Scientist: The target is the Arabidopsis thaliana cytochrome b561, DM13 and DOMON domain-containing protein At5g54830.

Target sequence: SSLIGHESEFKMLQHQLRGVFTVVDDCSFRVSRFDMLSGSEVHWWGAMSSDFDNMTNDGFVISDQKLNQTFKNSSFIVRLLGNVTWDKLGVVSVWDLPTASDFGHVLLS

Starting antibody Fv, with heavy (HC) and light (LC) chains each numbered sequentially: VH: QVQLQQSGPRLVRPSQTLSLTCAISGDSVSRSDAVWNWIRQSPSRGLEWLGYTYYRSKWYNDYAVSVKSRITVNPDTSRNQFTLQLNSVTPEDTALYYCARGTRHWAFDYWGQGTLVTVSS VL: QSALTQPASVSGSPGQSITISCTGTSSDVGNYNMVSWYQQHPDKAPKVLLYYVSNQPSGVSSRFSGSKSGNTASLTISGLQAEDQADYHCSSYTSSNTLVFGGGTKLTVL

Folding the sequences together gives this model.
Amino acid sequence: SSLIGHESEFKMLQHQLRGVFTVVDDCSFRVSRFDMLSGSEVHWWGAMSSDFDNMTNDGFVISDQKLNQTFKNSSFIVRLLGNVTWDKLGVVSVWDLPTASDFGHVLLS
Amino acid sequence: QVQLQQSGPRLVRPSQTLSLTCAISGDSVSRSDAVWNWIRQSPSRGLEWLGYTYYRSKWYNDYAVSVKSRITVNPDTSRNQFTLQLNSVTPEDTALYYCARGTRHWAFDYWGQGTLVTVSS
Amino acid sequence: QSALTQPASVSGSPGQSITISCTGTSSDVGNYNMVSWYQQHPDKAPKVLLYYVSNQPSGVSSRFSGSKSGNTASLTISGLQAEDQADYHCSSYTSSNTLVFGGGTKLTVL
């Protein structure tokens, strides 16, 4: 994908989310200097746009890794689910299911 | 207009199971941005969140630590309702029980009418 | 026992402003902006007044306002009216991923 090497900082919205997002290859990204206060059922979330209705109604889980803990200055690789490709994503968000809330996101375009 | 209508027994004996139902009209138990809660209220403890169920491509639950070993909250999409089941009750479970719809901000914007449940022999 | 501390009672005269406090810790009120306030009249279910500390749902009077400083959230009621006499409850999200309520405050309008 042409997105390999894309790097940006998460837009901080809630739960003190911070970090740097880097596309590593066709099926993974890295987060660095990742901070987040815990949420209830937190997932790596994908959508075509950051519009609230699009994220809520048409968004989807993009990785099996759950984020149900507090993170402080963490770095790790996140692997995309097998049916997820970069061309289906305009946004990667840290998303809490019960509150339908965007803790923060990056735009991929 | 969203309404939550509760039903269930008002007297339960110790060690039995308390079961309550919350019927929803004007909304869907499976809507993608709501959470369906049980909350109880007693003079000694005030308001106490017990747990919830919600649908996001599949069903999820979570429960307060204090009751987690005894509680189940189940949806019923065919009847558009959800239930509370609390096992092995004691007199300390005597309370006014509410169902409530939760919003994205952990605010409860619609509540049932309340069911006062007494646990005694 | 409530995790959040509220005064047991407050009172005021019609037209005055009063404030009800809700004190928690850094693990709830301090670090999360997910504080809500509820009004409860006798024999009625609670009604949400504010969420996210200070946001008003549609249909709630602007006389109700909210704020937070450190570990304490506050509900302010301006222009007190007789119908404001009720119990008031705060709630907050916690680092244990649960929701907790304050002990409640009885407001008397004199």

Colleague: Every structure and outcome here is a computed prediction, with no laboratory measurement behind it.

Scientist: Characterise the effect of LC Y93N, in CDR-L3, on binding.

Colleague: The starting design has no reliable pose, so the tyrosine has no contacts to report. The prediction is unfavourable: binding suffers. The asparagine version cannot be placed either, so contacts don't explain the difference. The start remains the baseline.

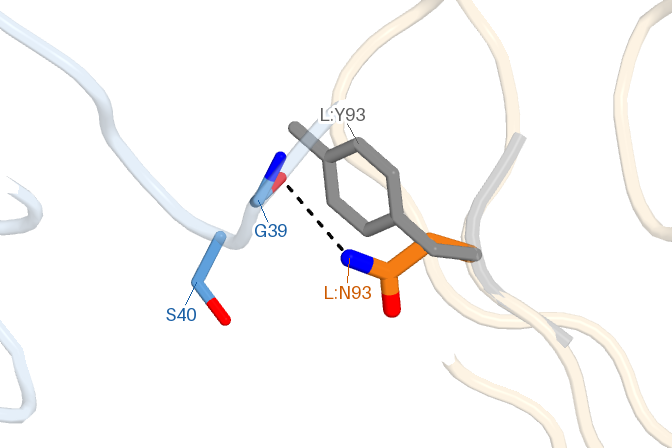
LC Y93N near target G39 and S40, with the old binder laid onto the new pose, the old side chain gray, the new one orange and target residues blue. Only one of the repeated predictions is pictured each time, with dashes for its possible hydrogen bonds; the text follows the consensus of the predictions, so the two can differ.

Scientist: What's LC N97H, in the same loop, likely to do to binding?

Colleague: The asparagine likewise has no assignable partners. The substitution is predicted to enhance binding, and it becomes the baseline. The histidine lies against the target loop at S38, G39 and S40 and hydrogen-bonds to the G39 backbone. Its ring probably offers more packing surface while staying polar enough for that exposed backbone.

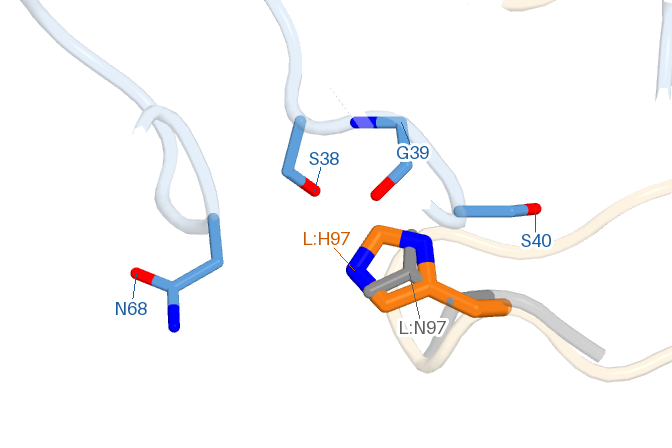
LC N97H with target S38, G39, S40 and N68.

Scientist: Does HC S32D + HC Y52T reduce affinity for the target?

Colleague: HC S32, in CDR-H1, grazes target T56 and A100, while HC Y52, in CDR-H2, brushes target S40 and P98. Yes, predicted affinity falls sharply, and no dependable pose remains. The added charge or the lost ring could be responsible, but the pair doesn't separate them. Neither is kept.

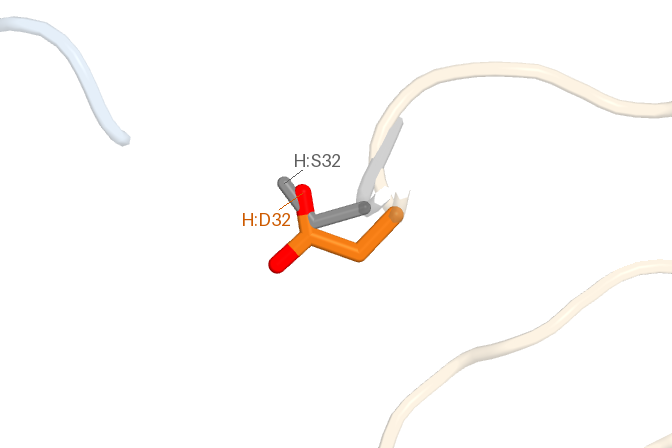
HC S32D, with the old binder laid onto the new pose and no target residue near enough to draw.

Scientist: How would you characterise HC Y60R + HC W106D?

Colleague: HC Y60, in CDR-H2, rests against target E41 and L97, and HC W106, in CDR-H3, covers target P98 and T99. Very unfavourable: modelled binding suffers badly, and the baseline stands. The antibody has no settled position. Charged side chains probably replace aromatic packing poorly around a leucine and a proline, even with target E41 available to the arginine.

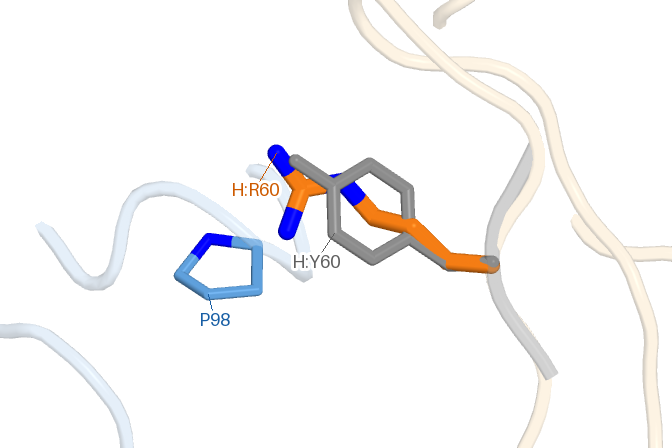
HC Y60R and target P98, with the old binder overlaid on the new pose.

Scientist: What's HC S32H + LC H97N likely to do?

Colleague: The serine only skims target T56 and A100, whereas LC H97 holds target S38 through S40. The pair is expected to diminish binding greatly and is dropped. The pose becomes uncertain again. That fits the earlier behaviour of asparagine at LC 97, though HC S32H may contribute.

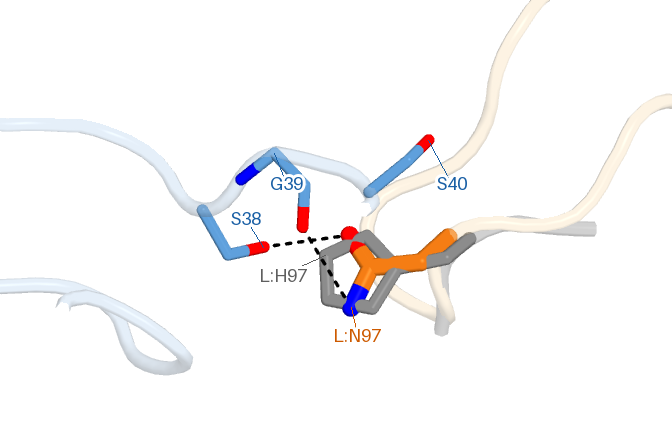
LC H97N with target S38, G39 and S40.

Scientist: Does HC S32N + HC D33T lower affinity?

Colleague: Beside that lightly engaged serine, HC D33 just reaches target A100. No, predicted affinity increases, and both substitutions join the baseline. HC N32 hydrogen-bonds to target N57, and HC T33 lightly contacts target F52, T56 and A100. The amide may reach farther than serine, and threonine may suit a phenylalanine neighbour better than a carboxylate does. Neither can take sole credit.

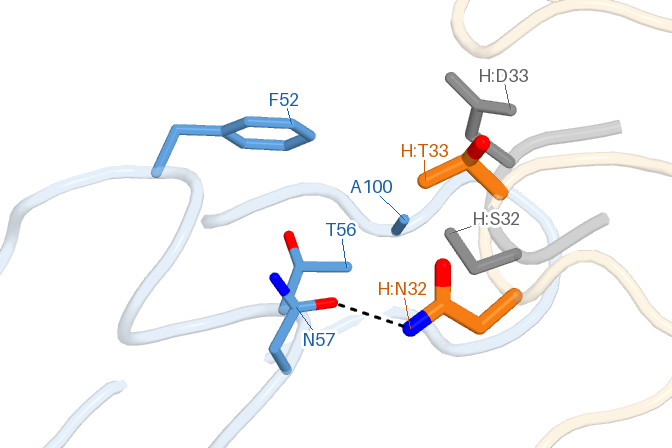
HC S32N + HC D33T with target F52, T56, N57 and A100.

Scientist: Characterise the effect of LC M34N, in CDR-L1.

Colleague: The methionine makes glancing contact with target Q14 and H15. Strongly unfavourable: computed binding is much worse, so methionine stays. There is no trustworthy pose to inspect, but asparagine may be too short to fill the space beside those residues.

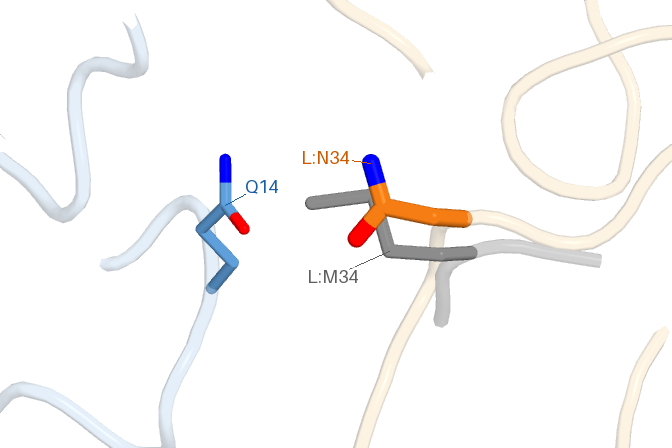
LC M34N and target Q14, with the old binder laid onto the new pose.

Scientist: What would you expect from HC T33D + HC Y60D?

Colleague: HC T33 sits at the edge of target F52, T56 and A100, and HC Y60 leans on target E41 and L97. Binding is predicted to diminish greatly, leaving the baseline unchanged. This design has no clear placement. Aspartate at HC 33 allowed a pose earlier, so I suspect HC Y60D, which removes a ring and puts an acid near target E41, but it isn't tested alone.

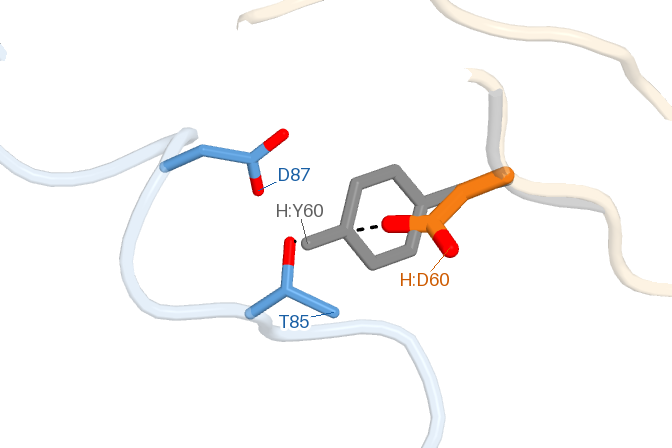
HC Y60D and target T85 and D87, with the old binder overlaid on the new pose.

Scientist: Does HC T33D + HC V35R reduce affinity?

Colleague: The threonine has those same light contacts, and HC V35, also in CDR-H1, nestles against target P98. Yes, modelled affinity drops steeply, and neither substitution is kept. No convincing pose emerges. A long, charged arginine may not fit where valine meets the proline, and the aspartate could add to the cost.

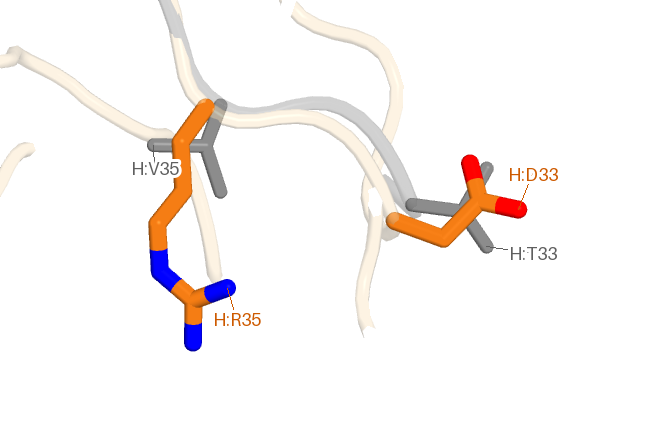
HC T33D + HC V35R, with the old binder laid onto the new pose and no target residue close enough to show.

Scientist: How would you characterise LC M34Y?

Colleague: Again, the methionine only brushes target Q14 and H15. Strongly favourable: predicted binding improves greatly, making this design the baseline. The tyrosine hydrogen-bonds to both residues and packs against target H15. Elsewhere, HC W106 gains packing with target S40, and LC N31 with target L37. Tyrosine seems to combine reach with a hydrogen-bonding tip, where methionine offers mainly reach and asparagine mainly polarity.

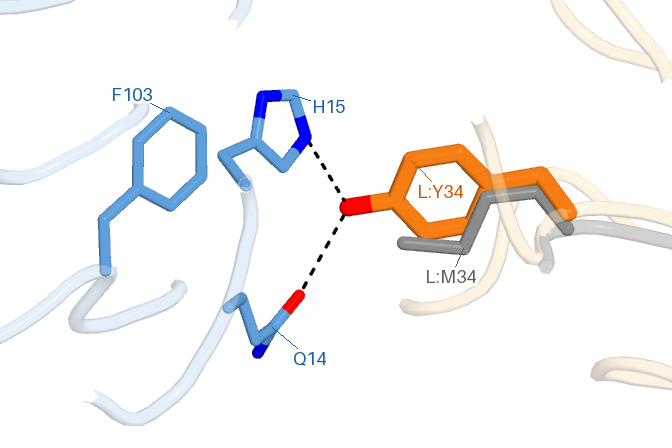
LC M34Y with target Q14, H15 and F103.

Scientist: What's LC N31M, also in CDR-L1, likely to do?

Colleague: That asparagine now rests on target L37. The substitution is predicted to diminish binding greatly, so it isn't carried forward. The methionine finds no consistent partner. Packing is also lost between LC Y32 and target L37, HC T33 and target F52, and HC R56 and target P98. New hydrogen bonds from HC N32 to the target T56 backbone and from HC Y52 to target S40 don't compensate. Although methionine looks like a natural match for leucine, it apparently shifts the wider interface.

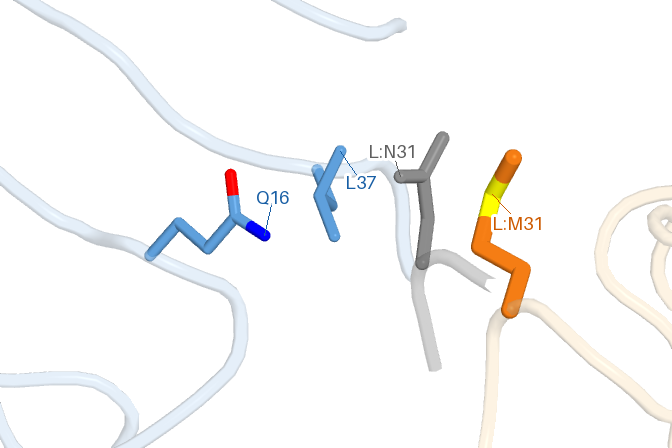
LC N31M with target Q16 and L37.

Scientist: Does HC N32T weaken affinity?

Colleague: The asparagine hydrogen-bonds to target N57, in a helix. Yes, predicted affinity decreases, and the baseline holds. Threonine merely grazes target T56 and A100, as serine did. HC T33 also loses its packing against target F52, and LC H97 its hydrogen bond to target S38. The small hydroxyl side chains both appear too short to reach target N57.

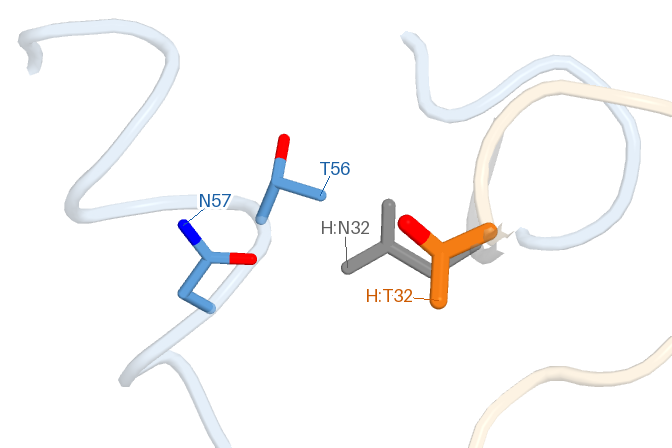
HC N32T with target T56 and N57.

Scientist: Characterise the effect of LC Y93Q.

Colleague: In this baseline, the tyrosine hydrogen-bonds to the backbone and side chain of target S40. Very unfavourable: computed binding suffers heavily, and tyrosine is retained. The glutamine design cannot be placed reliably. Since asparagine also fared worse here, the rigid ring probably positions its hydroxyl in a way neither amide can copy.

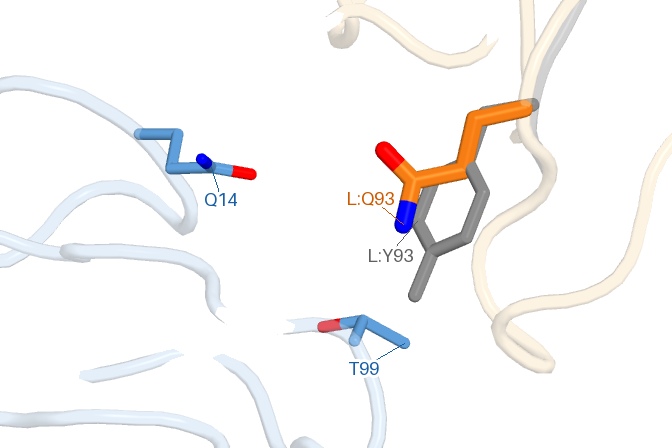
LC Y93Q and target Q14 and T99, with the old binder laid onto the new pose.

Scientist: What's HC Y60R + HC R104Y likely to do to binding?

Colleague: HC Y60 lies against target E41 and L97. HC R104, in CDR-H3, packs with target F52 and T99 and hydrogen-bonds to the backbone of target T99 and A100. Binding is expected to diminish greatly, so the baseline stays. The pose is no longer well defined. Tyrosine probably cannot reproduce arginine's backbone bonding, but HC Y60R appears in another poor design too, so the blame can't be divided.

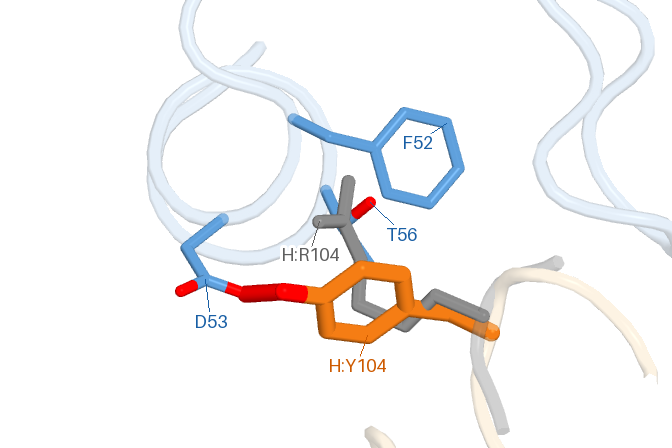
HC R104Y and target F52, D53 and T56, with the old binder overlaid on the new pose.

Scientist: Which design ranks highest overall?

Colleague: The one carrying HC S32N + HC D33T + LC M34Y + LC N97H. It has a confidently modelled interface and is predicted to bind far better than the start.

Its sequence is: VH: QVQLQQSGPRLVRPSQTLSLTCAISGDSVSRNTAVWNWIRQSPSRGLEWLGYTYYRSKWYNDYAVSVKSRITVNPDTSRNQFTLQLNSVTPEDTALYYCARGTRHWAFDYWGQGTLVTVSS VL: QSALTQPASVSGSPGQSITISCTGTSSDVGNYNYVSWYQQHPDKAPKVLLYYVSNQPSGVSSRFSGSKSGNTASLTISGLQAEDQADYHCSSYTSSHTLVFGGGTKLTVL

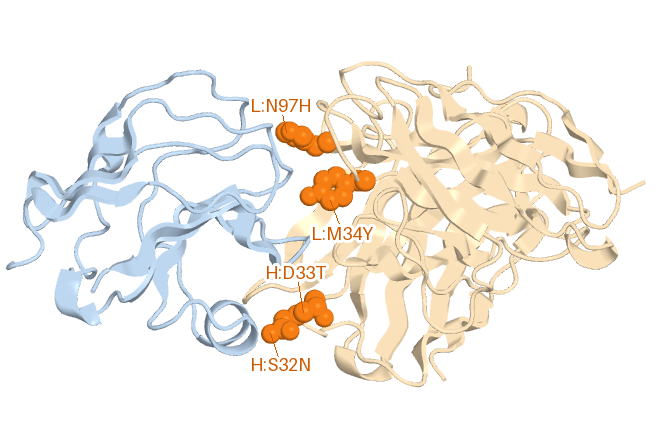
The whole final complex, with the target pale blue, the binder pale orange and side chains that differ from the start as orange spheres.

Scientist: What does this target want from a binder?

Colleague: The predictions favour aromatic and nonpolar packing around the target loop from L97 to T99, supplied by HC V35, HC Y54, HC Y60 and HC W106, with HC R56 and HC R104 bonding to the backbone there. By the target's helical residues, they favour an amide at HC 32 reaching N57, alongside a small, uncharged HC T33 against F52.

On the light chain, they favour rings that also hydrogen-bond: LC Y32, LC Y93 and LC H97 along target S38 to S40, and LC Y34 at target Q14 and H15.

They argue against amides at LC 34, LC 93 or LC 97, methionine in place of LC N31, and threonine at HC 32. Putting charges at the heavy chain's packing positions, or replacing HC Y52 or HC R104, also looks costly, although that evidence comes only from paired substitutions.